# Fitting a nanobody loop to a Methylophaga surface antigen domain

A glutamine stands out on one strand of this target, offering hydrogen bonds amid greasy leucine, methionine and tyrosine side chains. The target is a surface antigen domain-containing protein from an unclassified Methylophaga, possibly just one domain of it, and the binder is a nanobody. All structures and binding outcomes here are computed, and none has been tested by experiment.

Target sequence: MKGIIIMIATGLSLTINVFAETSNLEFLAGVEAGIDTATAMSDTDLEHTQHVLSAQPIGVAKSWYNEGTSTLYNIKIVKYFQQDKLACVNYDLMVQHNESLDIKPLTACLNHQGNWIASLS

Starting nanobody: QVQLQESGGGLVAAGGSLRLSCAASGNILGKSYVGWYRQAPGKERELVASISRGGGTYYADSVKGRFTISRDNAKNTVYLAMASLKPEDTAVYYCAAIEVDSPSPIVPAEPFYDYWGQGTQVTVSS

Structure prediction before any mutation:
């Protein structure tokens, strides 16, 4: 979404600030599973990922199967930490589709709306 | 915390039979995908047989027709019945399990398994 540069006027500044804030894109944790469309997380898988990242003890893995995509997922929490005043987590995501296995060490941080957001670097 | 324990290994003559058992300390094997792995000296660990949460079975080609995996939910135990044993079946046999929130027809890759037993030795003499 494109941002709008606003002039110094108070009303214009408020308008620019609103649009500038909406130009930042955040992706839910788990979007990294979708290197191809066959393994992309559904909305239900993304919601499950939010729950696991919020609730699981360190070192405990959780597995679930999406019948619609024939994909087996596993998340294992490695470490919770804080970065730039945000709660963050390192976790391992395993994705199995047919005979293909992909294992990704990933990071997500909790945004102000309470969602775990993928750290894409 | 779930612990898995194998039993039933031992020395047997070629052509003989053994039945391995895998028991869990928690009541979780009915909710789990369970696999039997084996590792011979100097070899990589390999999947021998597995049983899904829904009861579907998988067998490696090397044991198909000779080995049978089964589950007794009342005893929280998974069995591997081994018949027509060959010297090539000599290995340490491991039970492994992964708890899955729903039935899965996919045979999980080895890194998915969270729980492993200590192993039981099977030795087949000629």
């Amino acid at each position: 979404m494109k941002g709008i540069i606003i002039m110094i006027a108070t009303g214009l500044s408020l308008t620019i600030n609103v649009f500038a804030e909406t130009s930042n894109l955040e992706f839910l944790a788990g979007v990294e599973a979708g290197i191809d469309t066959a393994t992309a997380m559904s909305d239900t898988d993304l919601e499950h990922t939010q729950h696991v990242l919020s609730a699981q003890p360190i070192g405990v893995a959780k597995s679930w199967y999406n019948e619609g995509t024939s994909t087996l997922y596993n998340i294992k929490i490695v470490k919770y930490f804080q970065q730039d005043k945000l709660a963050c987590v390192n976790y391992d995501l395993m994705v199995q589709h047919n005979e293909s296995l992909d294992i990704k060490p990933l990071t997500a941080c909790l945004n102000h709306q309470g969602n775990w957001i993928a750290s894409l670097s | 915390q779930v612990q898995l324990q194998e039993s039933g290994g031992g020395l047997v003559a070629a052509g003989g039979s053994l039945r391995l058992s895998c028991a869990a300390s928690g009541n979780i094997l009915g909710k789990s995908y369970v696999g039997w792995y084996r590792q011979a000296p100097g070899k990589e660990r390999e999947l021998v047989a597995s049983i899904s949460r829904g009861g579907g079975t998988y067998y490696a080609d090397s044991v198909k027709g000779r080995f049978t995996i089964s589950r007794d939910n009342a005893k929280n135990t998974v069995y591997l019945a081994m018949a027509s044993l060959k010297p090539e079946d000599t290995a340490v046999y491991y039970c492994a399990a992964i708890e899955v929130d729903s039935p899965s027809p996919i045979v999980p890759a080895e890194p998915f398994y969270d729980y492993w037993g200590q192993g039981t030795q099977v030795t087949v003499s000629s």

Numbering runs sequentially along each chain, not by an antibody scheme. Swaps are always in the binder, and in its CDR3 loop unless noted. Each design is built on and compared with the working design, the best so far.

That glutamine is target Gln96, which initially hydrogen-bonds to the backbone of binder Val107 and Ala109. Binder residues 104 to 106 lie against target Tyr65, while binder Phe112 covers target Leu72, Asn74, Met94, Gln96 and Leu101.

## The loop along target Tyr65

Problem: Claim: the design with E99L, D101R, I106F and P108R is a better binder than the starting nanobody. Agree or disagree?

Solution: Disagree; it is predicted to bind far worse. Beforehand, binder Glu99 grazes target Ser63, binder Asp101 bonds backbone to backbone with that serine, and binder Ile106 and Pro108 rest on target Tyr65 and Leu72 respectively. The variant has no reliable modeled placement, so contacts cannot single out a cause.

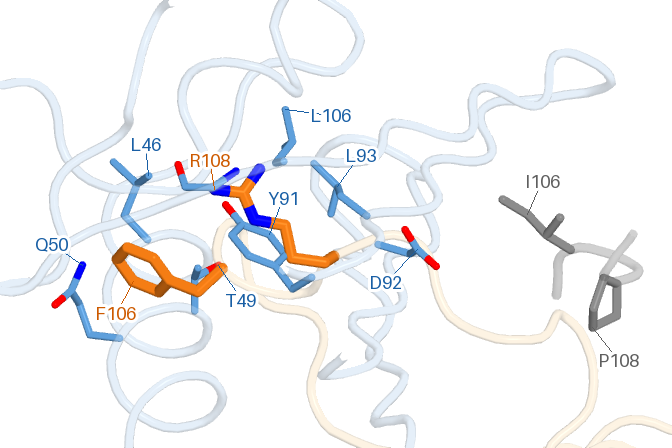
I106F and P108R laid onto the earlier pose, with old side chains gray, new ones orange and target residues, including Leu46, Tyr91 and Leu93, blue. Dashes in these pictures mark polar contacts in a single prediction; the text follows the consensus of the predictions, so the two can differ.

Problem: What does P105A do to binding?

Solution: It greatly strengthens predicted binding, and this becomes the working design. Binder Pro105 touches target Tyr65, whereas the alanine has no lasting contact. Binder Val100 now meets target Trp64 and Tyr65, and binder Pro103 also reaches Tyr65. Binder Ser104 leaves that tyrosine, and binder Ile106 leaves target Gln96. Removing proline's backbone constraint may let the loop settle with more nonpolar surface against the aromatic residues.

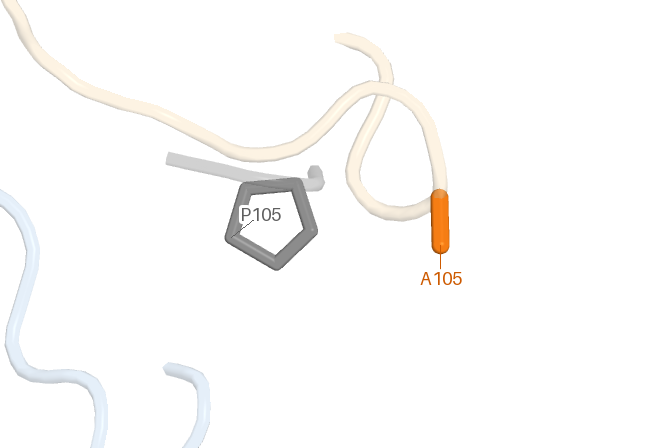
P105A, with the old binder laid onto the new pose and no target residue near enough to draw.

Problem: Is the design with I106Y, P108R, P111E and D114E worse at binding than the working design?

Solution: Yes, far worse by prediction. Binder residues 106 and 108 trade packing on target Tyr65 and Leu72 for backbone hydrogen bonds to target Gln96, and binder Arg108 forms a salt bridge with target Glu99. Binder residue 111 loses target Met94, while 114 stays marginal. Binder Val100 and Pro103 leave the aromatic residues, and the new polar bonds apparently cannot compensate.

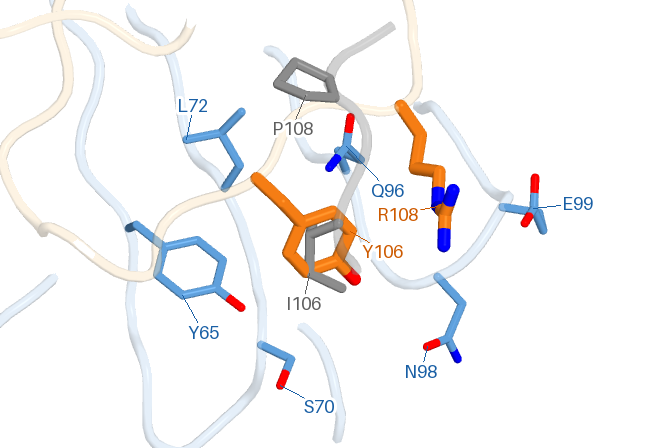
I106Y and P108R near target Tyr65, Leu72, Gln96 and Glu99.

## The patch around target Met94 and Leu101

Problem: Is the design with D101N, P108V, A109G and F112A a stronger binder?

Solution: No, it is predicted to be much weaker, with no dependable pose. Alanine lacks the reach of binder Phe112, and glycine removes the methyl group of binder Ala109, which lies against target Leu101. Binder Pro108's ring goes too, while binder Asp101 has little contact to lose. The swaps' effects cannot be separated.

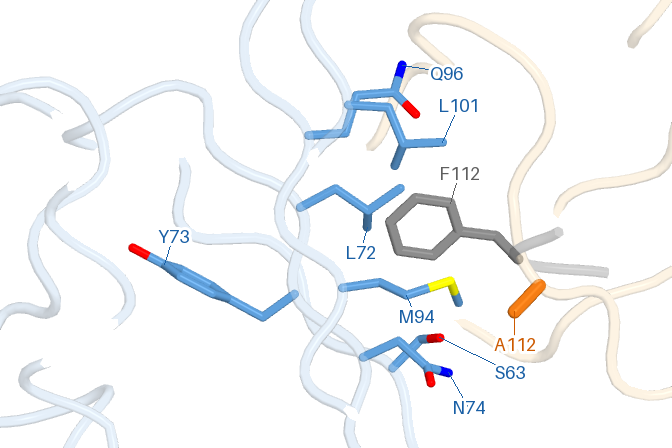
F112A laid onto the earlier pose, beside target Leu72, Asn74, Met94 and Leu101.

Problem: Would S102F, P108K, P111N and F112L make the binder better?

Solution: Probably not; it looks far worse in the model, and its placement is uncertain. Polar side chains replace binder Pro108 and Pro111, which cover target Leu72, Met94 and Leu101. Binder residue 112 shrinks, and 102 grows where serine only brushes target Tyr65. Losing the prolines could cost both shape and nonpolar contact, though no swap is isolated.

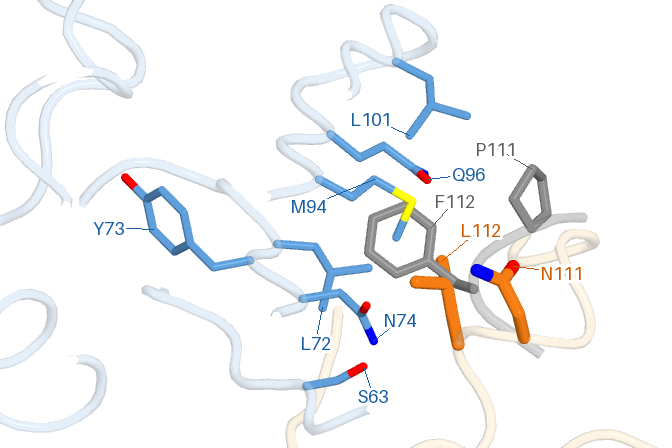
F112L and P111N near target Asn74, Met94, Gln96 and Leu101.

Problem: Claim: D101T, S102G, P111V and F112M together improve on the working design. Agree or disagree?

Solution: Disagree; predicted binding is worse. Binder Thr101 gains backbone hydrogen bonds with target Ser63 and Tyr65, while binder Gly102 makes no lasting contact. Binder Val111 and Met112 keep target Met94, but both lose target Leu101. Binder residues 104 and 105 replace Val100 and Pro103 against target Tyr65. Uncovering Leu101 and shifting the loop may outweigh the added bonds.

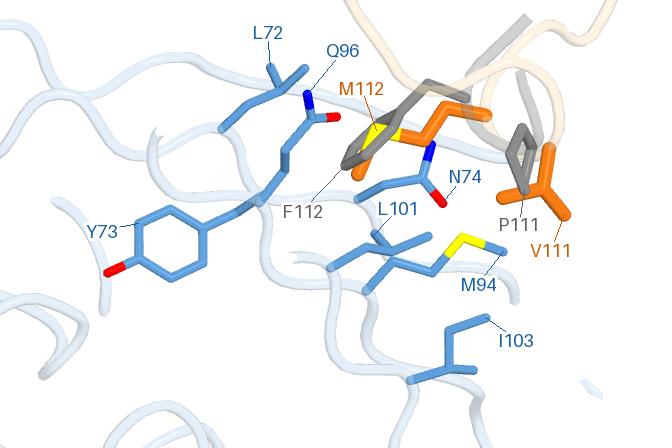
F112M and P111V near target Leu72, Met94 and Leu101.

## Around target Leu72

Problem: What do V100I, I106T, P108I and D114G do to binding?

Solution: They sharply weaken it in the prediction. Binder Ile108 still meets target Leu72, but binder Ile100 and Thr106 only skim target Tyr65, where their predecessors sit snugly. Binder Pro103 leaves it too, and Gly114 loses an already faint contact. The looser fit suggests a displaced loop, despite a new hydrogen bond from binder Ser104 to target Glu67.

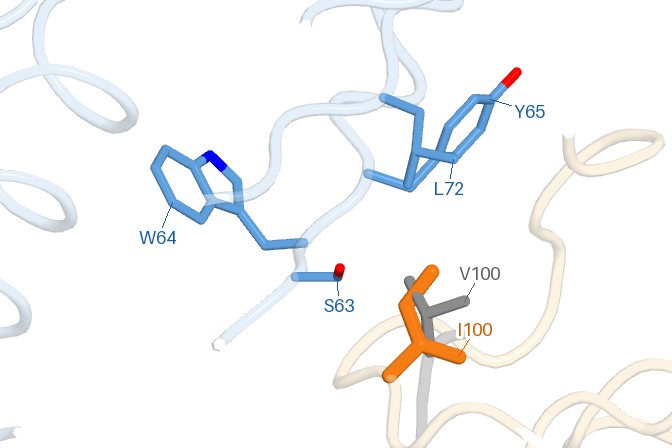
V100I beside target Ser63, Trp64, Tyr65 and Leu72.

Problem: Is the design with E99L, P108I, F112Y and D114G a worse binder?

Solution: Yes, it is expected to be much worse, and the model cannot place it convincingly. Binder Glu99 and Asp114 scarcely reach the target beforehand. The other swaps remove binder Pro108's ring and add a hydroxyl to binder Phe112, both beside target Leu72. Contacts cannot show which matters.

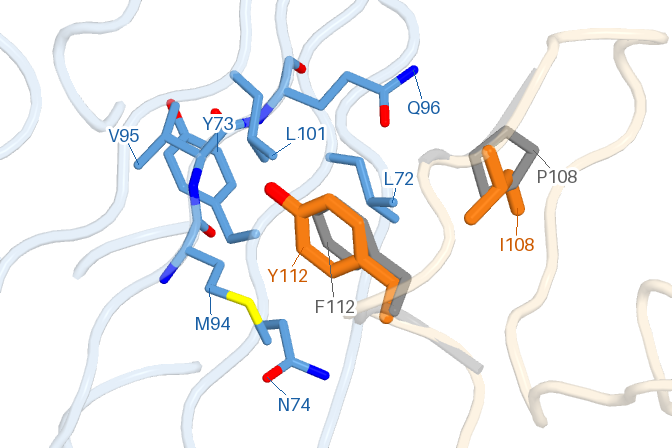
F112Y and P108I near target Leu72, Asn74, Met94 and Gln96.

Problem: Do I106L, P108L, F112H and D114Q give a stronger binder?

Solution: No, a far weaker one by prediction, without a trustworthy pose. The leucines keep binder positions 106 and 108 nonpolar, and 114 is peripheral. Histidine is more polar than binder Phe112 and may suit target Met94 and Leu101 poorly, but this design also shares the loss of binder Pro108 with earlier setbacks.

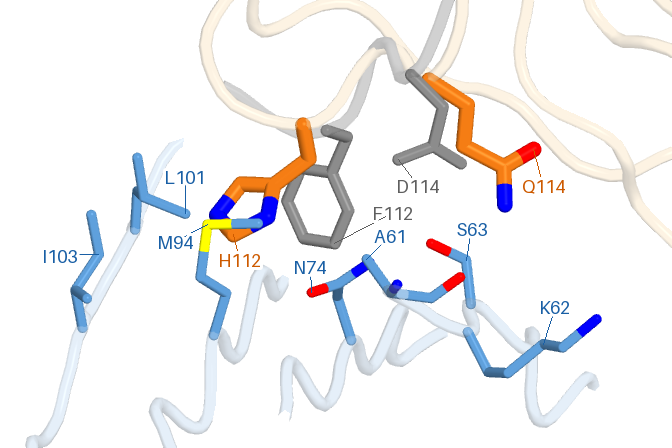
F112H and D114Q laid onto the earlier pose, near target Ala61, Asn74, Met94 and Leu101.

Problem: Would P108L alone make the binder better?

Solution: Probably not; modeled binding looks far worse. The leucine touches target Leu72 just as the proline does, yet binder Val100 loses target Tyr65 and binder Phe112 loses target Tyr73. These losses elsewhere suggest that proline's ring, by restricting the backbone, holds the loop in a useful shape.

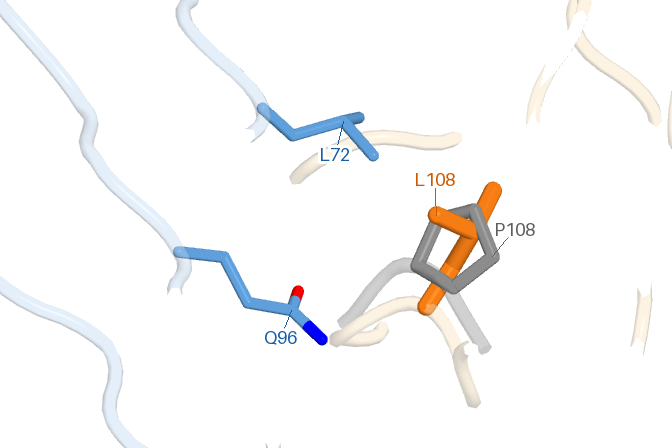
P108L beside target Leu72 and Gln96.

## Target Gln96 and the rim of the site

Problem: Claim: A109H improves on the working design. Agree or disagree?

Solution: Disagree; predicted binding is about equal, so the swap is not kept. Like alanine, binder His109 touches target Leu101 and bonds through its backbone to target Gln96. It also leans on Gln96 and hydrogen-bonds to the backbone of target Glu99. There is room for the ring, but its extra contacts bring no clear gain.

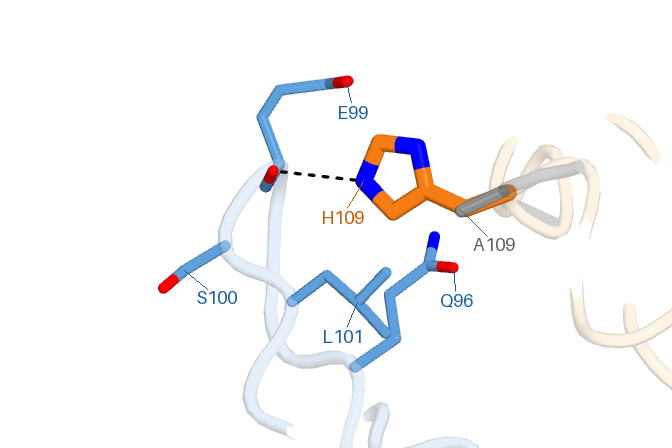
A109H beside target Gln96, Glu99, Ser100 and Leu101.

Problem: What does D101E do to binding?

Solution: Nothing notable; predicted binding holds steady, and the working design stays. Either acid at binder position 101 only brushes target Tyr65, so the same charge on a longer arm probably changes little.

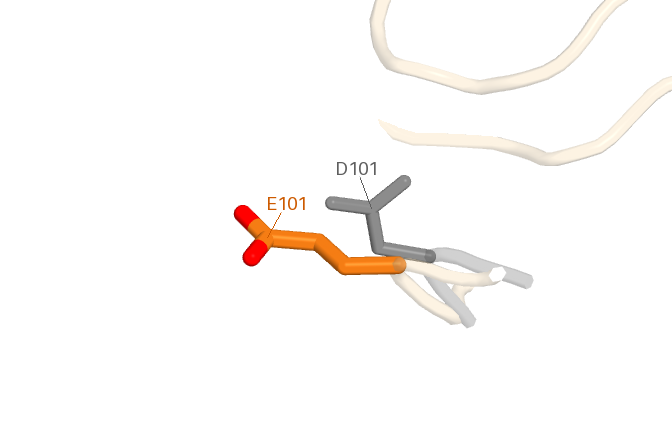
D101E, with no target residue near enough to draw.

Problem: Is the P108Y design worse at binding?

Solution: Yes, much worse in the model. Binder Tyr108 leaves target Leu72 for target Gln96, Asn98 and Glu99, adding a backbone hydrogen bond to Gln96. Meanwhile binder Val100 and Pro103 lose their hold on the aromatic residues. Again, the loop seems to need the proline more than new local contacts.

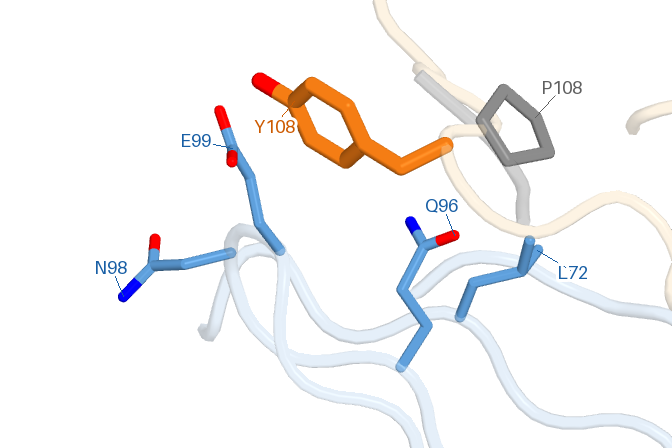
P108Y near target Leu72, Gln96, Asn98 and Glu99.

Problem: Is the design with E99S, I106E, P111F and D114F a stronger binder?

Solution: No, it is predicted to be far weaker and has no credible pose. A charge replaces binder Ile106, which rests on target Tyr65, and a bulky ring replaces binder Pro111 over target Met94 and Leu101. Either could disrupt packing, though the swaps at peripheral binder positions 99 and 114 cannot be excluded.

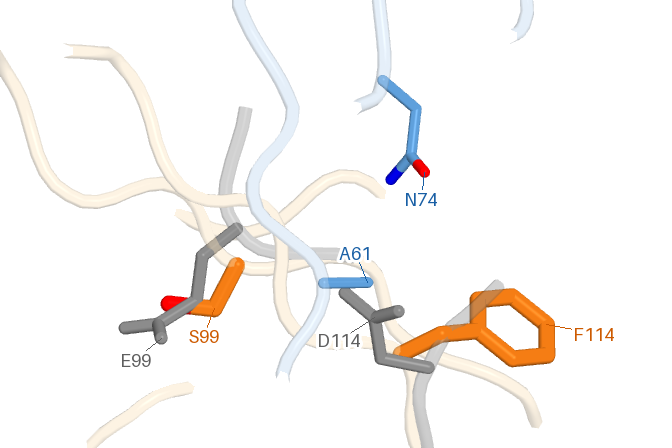
D114F and E99S laid onto the earlier pose, near target Ala61 and Asn74.

## CDR3 and the other loops

Problem: Would Y58N in CDR2, with V100I, A109H and F112L, make the binder better?

Solution: Probably, yes; it is predicted to bind better and becomes the working design. Binder Ile100 keeps valine's contacts and adds target Ser63, while binder His109 again engages target Gln96 and Glu99. Binder Leu112 gives up target Leu72 and Tyr73 but retains Asn74, Met94, Gln96 and Leu101. Binder Pro111 loses target Met94, and binder residue 58 stays off the interface. A109H alone is neutral, and the gain cannot be assigned to any one swap.

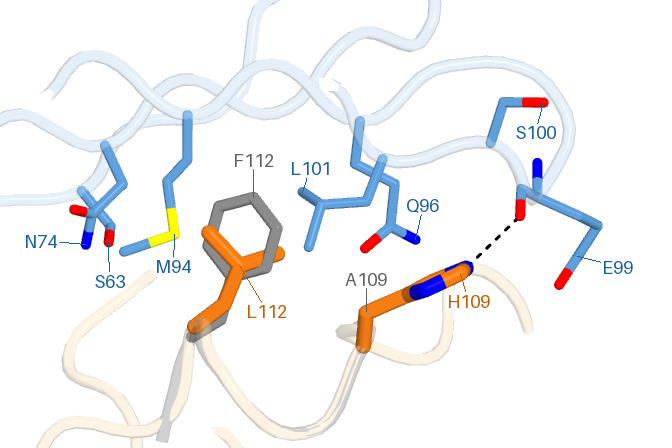
F112L and A109H near target Asn74, Met94, Gln96, Glu99 and Leu101.

Problem: Claim: G30S and K31R in CDR1, with S104A and P108L, improve on the working design. Agree or disagree?

Solution: Disagree; predicted binding is far worse. Binder positions 30, 31 and 104 have no lasting target contact before or after. Binder Pro108 now only grazes target Gln96, and leucine adds a faint touch on target Leu72. Contacts do not explain the drop, but P108L's earlier result alone makes it the likeliest cause.

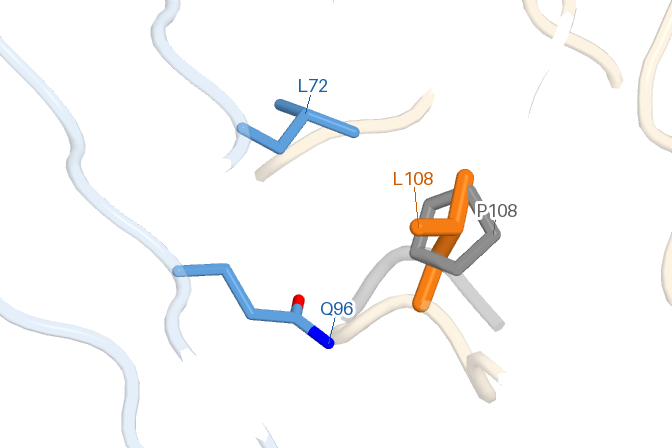
P108L beside target Leu72 and Gln96.

## What this target wants

The best design carries P105A, Y58N, V100I, A109H and F112L. It is predicted to bind far better than the starting nanobody, with moderate confidence in its modeled interface.

Final nanobody: QVQLQESGGGLVAAGGSLRLSCAASGNILGKSYVGWYRQAPGKERELVASISRGGGTNYADSVKGRFTISRDNAKNTVYLAMASLKPEDTAVYYCAAIEIDSPSAIVPHEPLYDYWGQGTQVTVSS

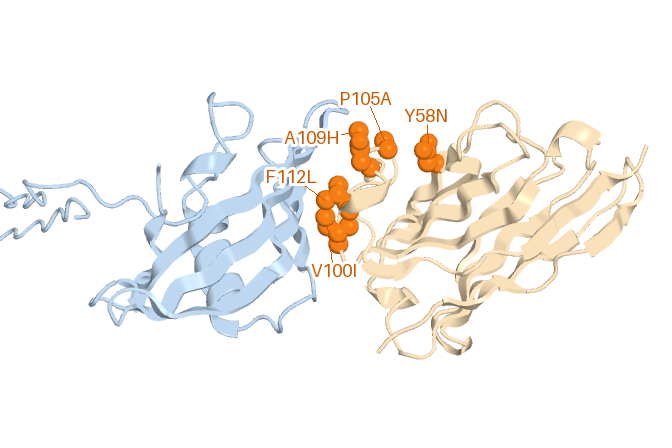
The whole final complex, with the target pale blue, the binder pale orange and side chains that differ from the start as orange spheres.

The predictions favor a CDR3 that lays nonpolar side chains across the target's strands. Binder Ile100, Pro103 and Ile106 gather around target Tyr65, with Ile100 also reaching target Trp64 and Leu72. Binder Pro111 and either leucine or phenylalanine at 112 cover the patch around target Met94 and Leu101. Target Gln96 bonds to the backbone at binder positions 107 and 109, where 109 accepts alanine or histidine.

They also favor alanine over proline at binder position 105 and keeping proline at 108, probably for loop shape. Every design replacing Pro108 is predicted to be far worse. Swaps at binder positions 106 and 111 also fare poorly, though only tested in combinations. Above all, the predictions argue against trading the packing around target Tyr65 for extra hydrogen bonds or a salt bridge.